The target is an (S)-ureidoglycine aminohydrolase cupin domain-containing protein from an Acidimicrobiaceae bacterium.

Target sequence: MDPANVIGEAVEHEYVFHLGAPTWGELVAGVWSCSPCTERIDSQPCDEFCQILEGTVVLTADDGTVHEFGPGDGFVIPVGWAGTWHMPVAVRKTYVILDPAPSTDAA

Starting antibody Fv, with heavy (HC) and light (LC) chains each numbered sequentially: VH: DVQLQESGPSLVKPSQTLSLTCSVTGDSVRRGYWSWIRKFPGNRLEYMGYVDSKGGTSYNPSLKSRISITRDTSKNQYYLDLNSVTTEDTATYYCANLYGYYWGQGTLVTVSA VL: DIVLTQSPATLSVTPGNSVSLSCRASQSRHYFRHWYQQKSHESPRLLIKYTTLRMSGIPSRFRGRGRGTRFRLSINSVETEDFGMYFCQQKDSGLYTFGGGTKLEIK

The two are predicted to dock like this:
Amino acid sequence: MDPANVIGEAVEHEYVFHLGAPTWGELVAGVWSCSPCTERIDSQPCDEFCQILEGTVVLTADDGTVHEFGPGDGFVIPVGWAGTWHMPVAVRKTYVILDPAPSTDAA
Amino acid sequence: DVQLQESGPSLVKPSQTLSLTCSVTGDSVRRGYWSWIRKFPGNRLEYMGYVDSKGGTSYNPSLKSRISITRDTSKNQYYLDLNSVTTEDTATYYCANLYGYYWGQGTLVTVSA
Amino acid sequence: DIVLTQSPATLSVTPGNSVSLSCRASQSRHYFRHWYQQKSHESPRLLIKYTTLRMSGIPSRFRGRGRGTRFRLSINSVETEDFGMYFCQQKDSGLYTFGGGTKLEIK
Repeated sequence: MDPANVIGEAVEHEYVFHLGAPTWGELVAGVWSCSPCTERIDSQPCDEFCQILEGTVVLTADDGTVHEFGPGDGFVIPVGWAGTWHMPVAVRKTYVILDPAPSTDAA
Repeated sequence: DVQLQESGPSLVKPSQTLSLTCSVTGDSVRRGYWSWIRKFPGNRLEYMGYVDSKGGTSYNPSLKSRISITRDTSKNQYYLDLNSVTTEDTATYYCANLYGYYWGQGTLVTVSA
Repeated sequence: DIVLTQSPATLSVTPGNSVSLSCRASQSRHYFRHWYQQKSHESPRLLIKYTTLRMSGIPSRFRGRGRGTRFRLSINSVETEDFGMYFCQQKDSGLYTFGGGTKLEIK
């Protein structure tokens, strides 16, 4: 098993309730759930806001900083964040992500 | 109802510049992200790059020295220029919005002496 | 630098049977698991975005699933209109990358 992806056996479900493409990017919002698991994130691909509906998320950044979130808590994982998501119990969350395309300097 | 249509030459000589136009109706190239994608013989797809609402661009690193994507908002068109082509650039070229909702019909461009 | 490996390269099926197409990414980009269909002499058509979200007009026999680096497209009870090429897609360094494709053909 590749430890960079999923640690343990995980079952995840996703329901996207919004997909929009405003001028600054594609905005996606939905509900995500997963059975208990631990997942390694090498580099967060986009800014992501999460609000925990059920369960617990323990984030451990690569520098060792630990944050724990439970029902009603919201947080942002910025693009480039690296660390571990640990879900000791089943989790359900809402999320919003923005998939901005990078602009380059004008020629 | 958004529609995209490619136009340009079907035959280009090696070392020349491949230039294509995408005409957009039903939306404005002033907004959103407008891209070029190509399909090689053998069915491989390659995402070439796009131009955004501020005229900024993002290019596939493999093409970055040879590609230019520009737009003309008064004509509601955007363009592909691919410099110094070789026979390896023979492909069907598509214009599409970045997120894949709208595609042109594609135009085959052959690079041959 | 994401490589997408699609399998199988060709899948022969009798109409009415079900199939599953596989895509494996060299790195995980969790939400960015997309599928396209391309029939002969047509442009690519977006089927599924964000792992599971069917686009408007896509029949419910098409279902996406995935976790980590692996994602799949299932087609239940294949119809004759479903034959053609299928491409997976994921985000790579600000642009998108396509898999090598799976040809779905009549057995």

Every structure and every effect on binding here comes from a computer model's assessment of the interface, and none is measured.

Round 1. How do LC K49->I and LC Y96->F alter the interaction with the target?

Prediction: The interaction is diminished. In the baseline, which is the best design so far, framework residue LC K49 forms a salt bridge with target E26, and LC Y96 in CDR-L3 hydrogen-bonds to target D99. The edits remove the charge and the hydroxyl that suit these acids, and the model cannot place the variant reliably.

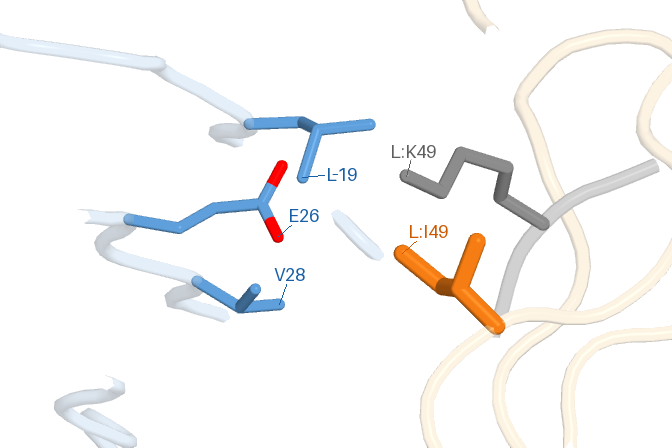
LC K49->I near target L19, E26 and V28, with the old side chain gray, the new one orange and target residues blue. Here and below, any dashes link polar atoms that lie close in one sampled model; some don't hold up in repeat predictions, and the text doesn't count them.

Round 2. If we introduce LC K49->Y and LC G94->F, should we expect the binder to improve?

Prediction: No, expect a steep decline. Tyrosine cannot keep the salt bridge to target E26, and phenylalanine adds bulk where LC G94 in CDR-L3 only grazes target P102. Lost charge pairing or crowding could be responsible, but no dependable pose emerges.

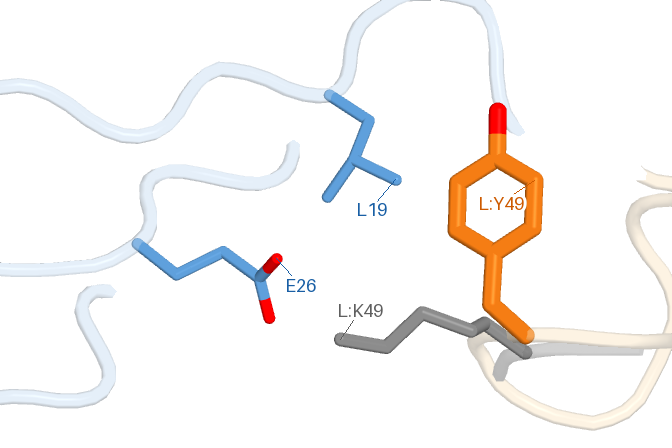
LC K49->Y overlaid on the baseline pose, near target L19 and E26.

Round 3. What happens to predicted affinity with HC Y99->K and LC F32->M?

Prediction: It falls. HC Y99 in CDR-H3 rests against target G25, E26 and D99 and hydrogen-bonds to the backbone of both acids. LC F32 in CDR-L1 lies against target P45, C46 and D99. The variant's placement is uncertain, but flexible chains probably replace these flat rings poorly, even with a positive charge near the acids.

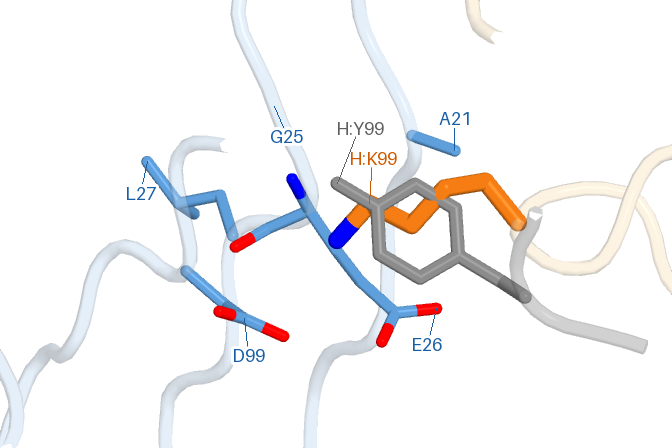
HC Y99->K overlaid on the baseline pose, near target G25, E26 and D99.

Round 4. How do HC T57->N, LC F32->D and LC Y50->G alter the interaction?

Prediction: It is greatly diminished, with no clear binding mode. In the baseline, the backbone of HC T57 in CDR-H2 hydrogen-bonds to target T104. LC Y50 in CDR-L2 covers target L19, E26, V28 and I97 and hydrogen-bonds to E26. Glycine strips away that side chain, while aspartate at LC 32 swaps a ring for a charge that may repel target D99.

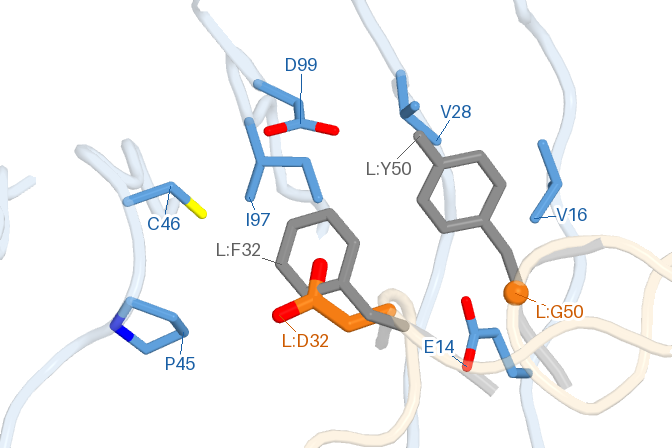
LC Y50->G and LC F32->D overlaid on the baseline pose, near target V28, P45, C46, I97 and D99.

Round 5. Should we expect HC Y33->S and HC Y99->N to improve the binder?

Prediction: No, expect a large decline. HC Y33 in CDR-H1 touches target W24 and A101 and hydrogen-bonds to the backbone of target T23 and W24. Shrinking it along with HC Y99 removes much of the heavy chain's contact surface, and the model finds no convincing pose. The two edits' effects cannot be separated.

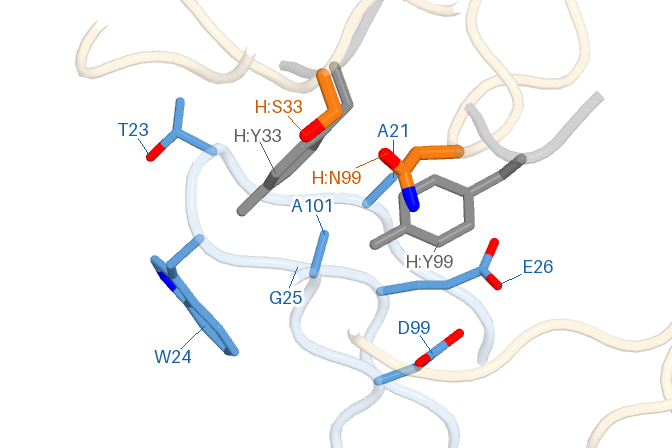
HC Y99->N and HC Y33->S overlaid on the baseline pose, near target T23, W24, G25, E26 and D99.

Round 6. Describe the change in predicted affinity from HC G32->S, LC K49->N and LC K91->H.

Prediction: It falls sharply. HC G32 in CDR-H1 has no stable contact, but LC K49 pairs with target E26, and LC K91 in CDR-L3 with target D99. Neutral asparagine and mostly uncharged histidine cannot preserve those salt bridges, a likely cause, though the variant's pose is unresolved.

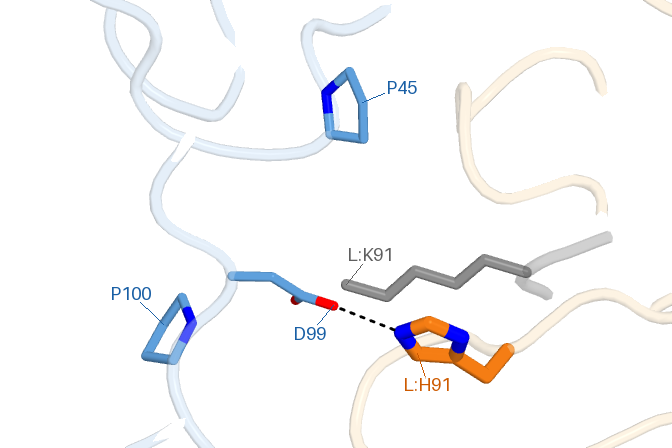
LC K91->H near target P45, D99 and P100.

Round 7. How do HC S53->Y, HC L98->Y and HC Y99->W alter the interaction?

Prediction: It is enhanced. HC Y98 in CDR-H3 meets target P102, where leucine had no lasting contact. HC W99 gives up the tyrosine's backbone hydrogen bonds but extends its packing to target A101. HC 53 in CDR-H2 makes no consistent contact before or after.

The pose shifts, bringing HC Y50 and HC D52 onto target T104, with HC Y50 also bonding to the target S103 backbone. LC R29 and LC H30 let go of target P45 and E39, respectively. Broad rings plausibly suit the target's exposed alanine and proline. All three edits enter the baseline.

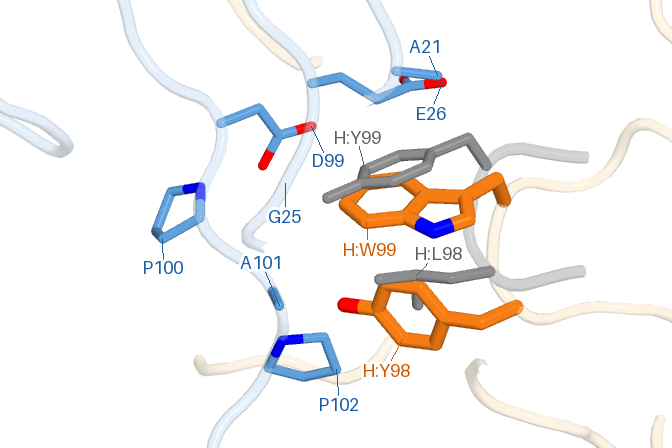
HC Y99->W and HC L98->Y near target G25, E26, D99, A101 and P102.

Round 8. Should we expect improvement from HC W99->N and LC K91->R?

Prediction: No, expect a severe decline. Asparagine cannot span the surface that HC W99 covers. Arginine keeps the charge but may not fit where LC K91 now reaches both target D99 and the backbone of target P100. Without a trustworthy pose, these explanations remain tentative.

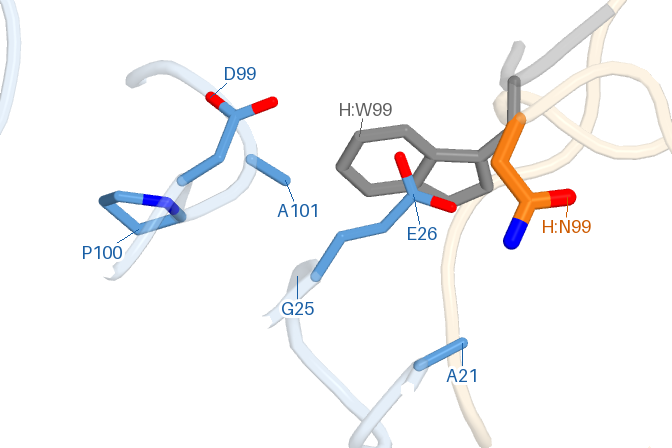
HC W99->N near target G25, E26, D99 and A101.

Round 9. What happens to predicted affinity with HC G56->D and HC Y101->T?

Prediction: It falls. HC Y101 in CDR-H3 leans on target E26 and hydrogen-bonds to it, whereas the shorter threonine holds no contact. HC 56 in CDR-H2 only brushes target T104 either way. The pose moves, and HC Y50 and HC T57 lose their hold on target S103 to D105, so the cost may extend beyond E26.

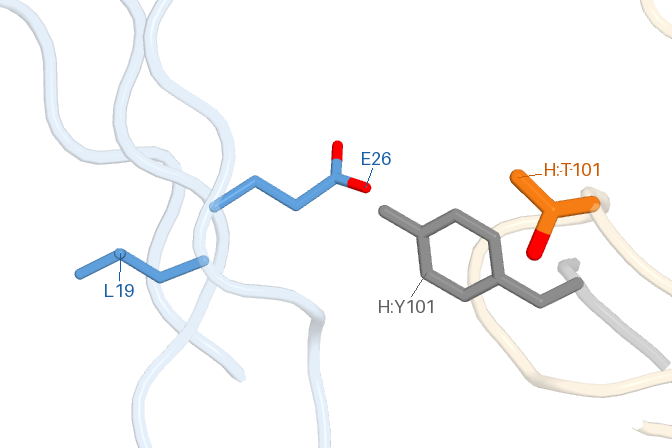
HC Y101->T near target L19 and E26.

Round 10. How do HC Y98->F, LC Y50->G and LC L53->D alter the interaction?

Prediction: It is much diminished, and the binder has no reliable placement. Phenylalanine retains the ring that meets target P102. Glycine, however, removes LC Y50's packing and its hydrogen bonds to target E26 and D99. Aspartate puts a charge where LC L53 in CDR-L2 touches hydrophobic target V16 and L19. The light-chain edits seem the likelier causes.

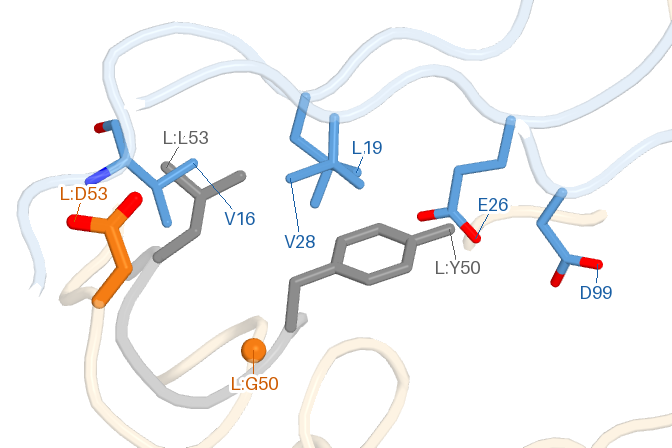
LC Y50->G and LC L53->D near target V16, L19, E26, V28 and D99.

Round 11. If we introduce HC Y33->M and HC W99->Y, should the binder improve?

Prediction: No, expect a decline. HC M33 keeps the tyrosine's contacts with target A101 and P102. HC Y99 still touches target G25 and E26 but loses D99 and A101, suggesting that tryptophan's larger ring matters. HC Y50 and LC K91 also lose their hydrogen bonds to the target backbone.

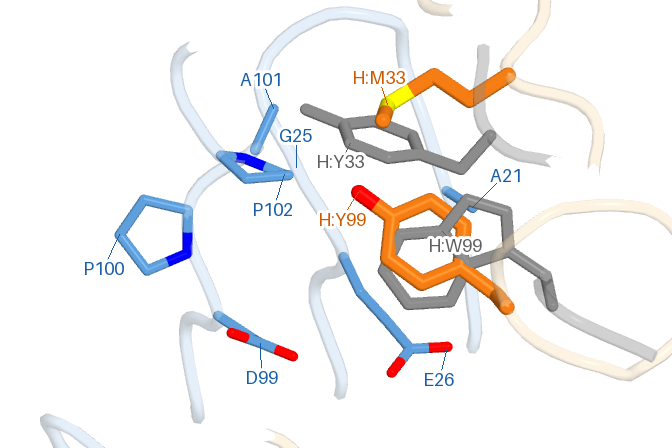
HC W99->Y and HC Y33->M near target G25, E26, D99, A101 and P102.

Round 12. Describe the change in predicted affinity from HC Y50->F and HC G56->P.

Prediction: It holds about steady. In CDR-H2, HC F50 still lies against target P102 and T104 but lacks the hydroxyl that bonded to the target S103 backbone. HC P56 settles against T104, which glycine only skimmed. The changes may be minor or may cancel, and neither is kept.

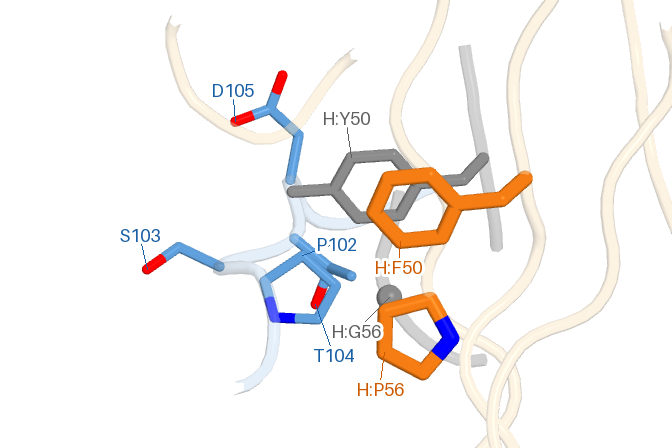
HC Y50->F and HC G56->P near target P102, S103 and T104.

Round 13. How do HC Y33->S, HC D52->Y and LC K91->Q alter the interaction?

Prediction: It is diminished. HC Y52 in CDR-H2 spreads over target A101 to T104 but loses the aspartate's hydrogen bond to T104, while HC S33 scarcely reaches target P102. LC Q91 forfeits the salt bridge to target D99 and the bond to the P100 backbone. As the pose shifts, HC Y53 gains target A101 and HC T57 releases target D105. The added packing apparently cannot offset the losses.

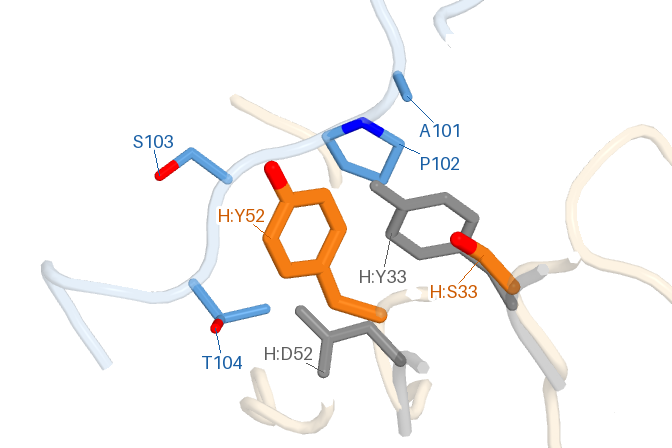
HC D52->Y and HC Y33->S near target A101, P102, S103 and T104.

Round 14. Should we expect improvement from HC T57->A and HC W99->Y?

Prediction: No, expect a large decline, with no settled pose. Tyrosine again offers less surface than HC W99 to target G25, E26, D99 and A101. HC T57 bonds to target D105 backbone to backbone, which alanine could also do, so the contacts do not explain the size of the drop.

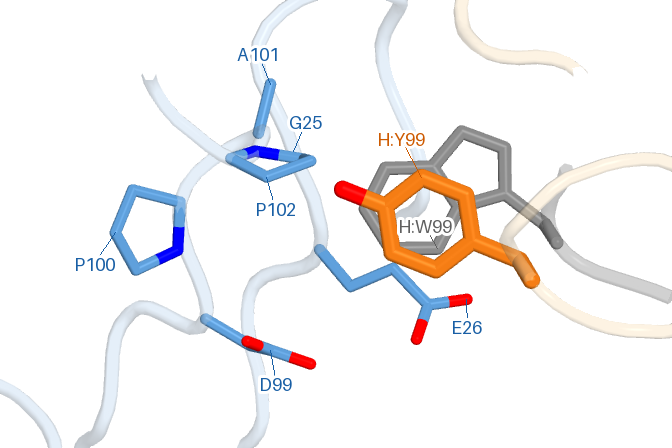
HC W99->Y near target G25, E26, D99 and A101.

Round 15. What happens to predicted affinity with HC Y33->S and LC Y50->K?

Prediction: It rises. LC K50 replaces the tyrosine's hydrogen bonds to target E26 and D99 with salt bridges, keeping contact with target V28 but not L19. HC S33 touches target P102 alone. In the shifted pose, HC Y53 reaches target A101, HC D52 moves its packing from target T104 to P102, and the HC R31 backbone bonds to target T23. HC Y50 loses target S103 and T104.

Lysine between two acids is a plausible source of the gain, though the smaller serine may help the heavy chain settle. Both edits join the baseline.

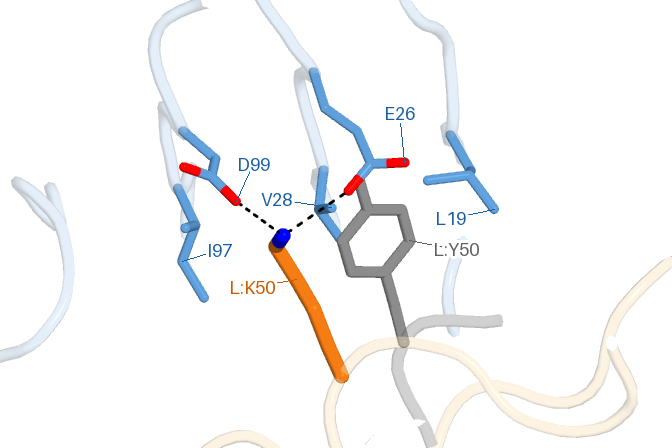
LC Y50->K near target E26, V28 and D99.

Round 16. How do HC R31->S and LC L53->I alter the interaction?

Prediction: It is enhanced. HC S31 in CDR-H1 keeps the backbone hydrogen bond to target T23, and LC I53 touches target V16 and V28 just as leucine did. These unchanged contacts leave the gain unexplained. Both edits are carried forward.

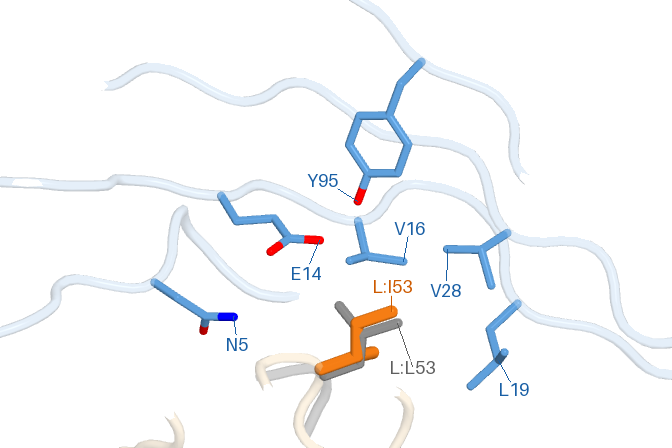
LC L53->I near target V16 and V28.

Round 17. If we introduce HC S33->Y and LC I53->L, should the binder improve?

Prediction: No, expect a decline. HC Y33 adds contact with target A101 and a bond to the P102 backbone, and LC L53 adds target E14. The pose shifts, though: HC D52 moves back to target T104 and LC H30 meets target S43, while HC S31 loses target T23 and HC Y53 loses A101. The bulkier ring may be displacing its neighbors.

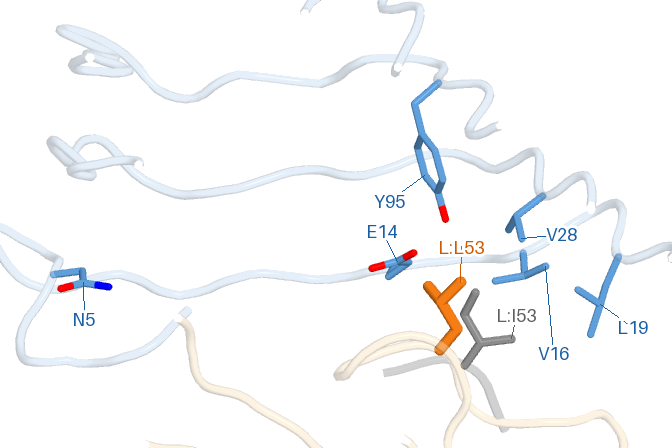
LC I53->L near target E14, V16 and V28.

Round 18. Describe the change in predicted affinity from HC T57->A and LC T52->S.

Prediction: It is essentially unchanged. In this baseline, HC 57 only grazes target T104 with either side chain. LC S52 in CDR-L2 keeps a hydroxyl and, with it, the threonine's hydrogen bond to target E14. Neither edit is kept.

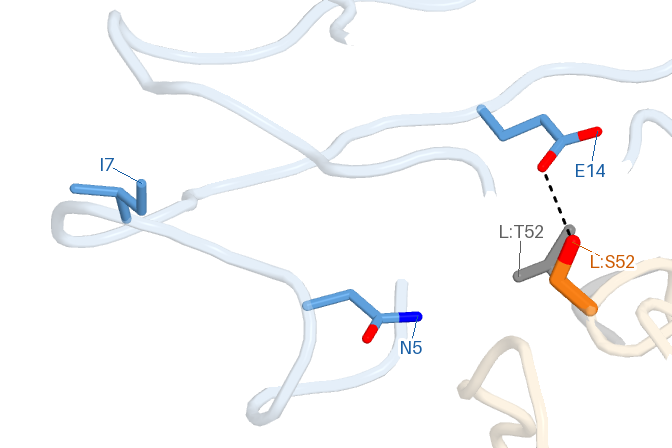
LC T52->S near target N5, I7 and E14.

The best design is the one from round 16, carrying HC R31->S, Y33->S, S53->Y, L98->Y and Y99->W, with LC Y50->K and L53->I. Its predicted binding is far better than the starting design's, and its modelled interface is moderately confident.

Final sequence: VH: DVQLQESGPSLVKPSQTLSLTCSVTGDSVRSGSWSWIRKFPGNRLEYMGYVDYKGGTSYNPSLKSRISITRDTSKNQYYLDLNSVTTEDTATYYCANYWGYYWGQGTLVTVSA VL: DIVLTQSPATLSVTPGNSVSLSCRASQSRHYFRHWYQQKSHESPRLLIKKTTIRMSGIPSRFRGRGRGTRFRLSINSVETEDFGMYFCQQKDSGLYTFGGGTKLEIK

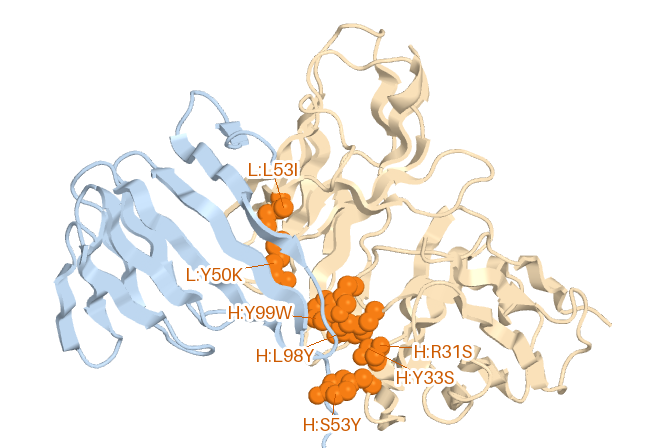
The final complex, with the target pale blue, the binder pale orange and side chains that differ from the start as orange spheres.

The predictions favor a binder that meets target E26 and D99 with positive charge and hydrogen bonds. Lysines at LC 49, 50 and 91 supply the salt bridges, and HC Y101 adds a hydroxyl. At other target acids, LC R67 pairs with E12 and E39, LC H30 bonds to E39, and threonine or serine at LC 52 serves E14.

They also favor broad rings, with tryptophan at HC 99 across target G25, E26 and D99 to A101, aromatics at HC 50 and 98 against target P102, and HC Y53 against target T23 and A101. Nonpolar side chains suit the remaining patches, with LC F32 on target P45, C46 and I97 and LC I53 on target V16 and V28. Serine at HC 33 is favored only in context, alongside HC W99 and LC K50.

The predictions disfavor replacing LC K49 or K91, shrinking HC 99 or 101, leaving LC 50 without a side chain, and placing aspartate at LC 32 or 53. Because every round combines edits, each of these preferences is an inference from combinations.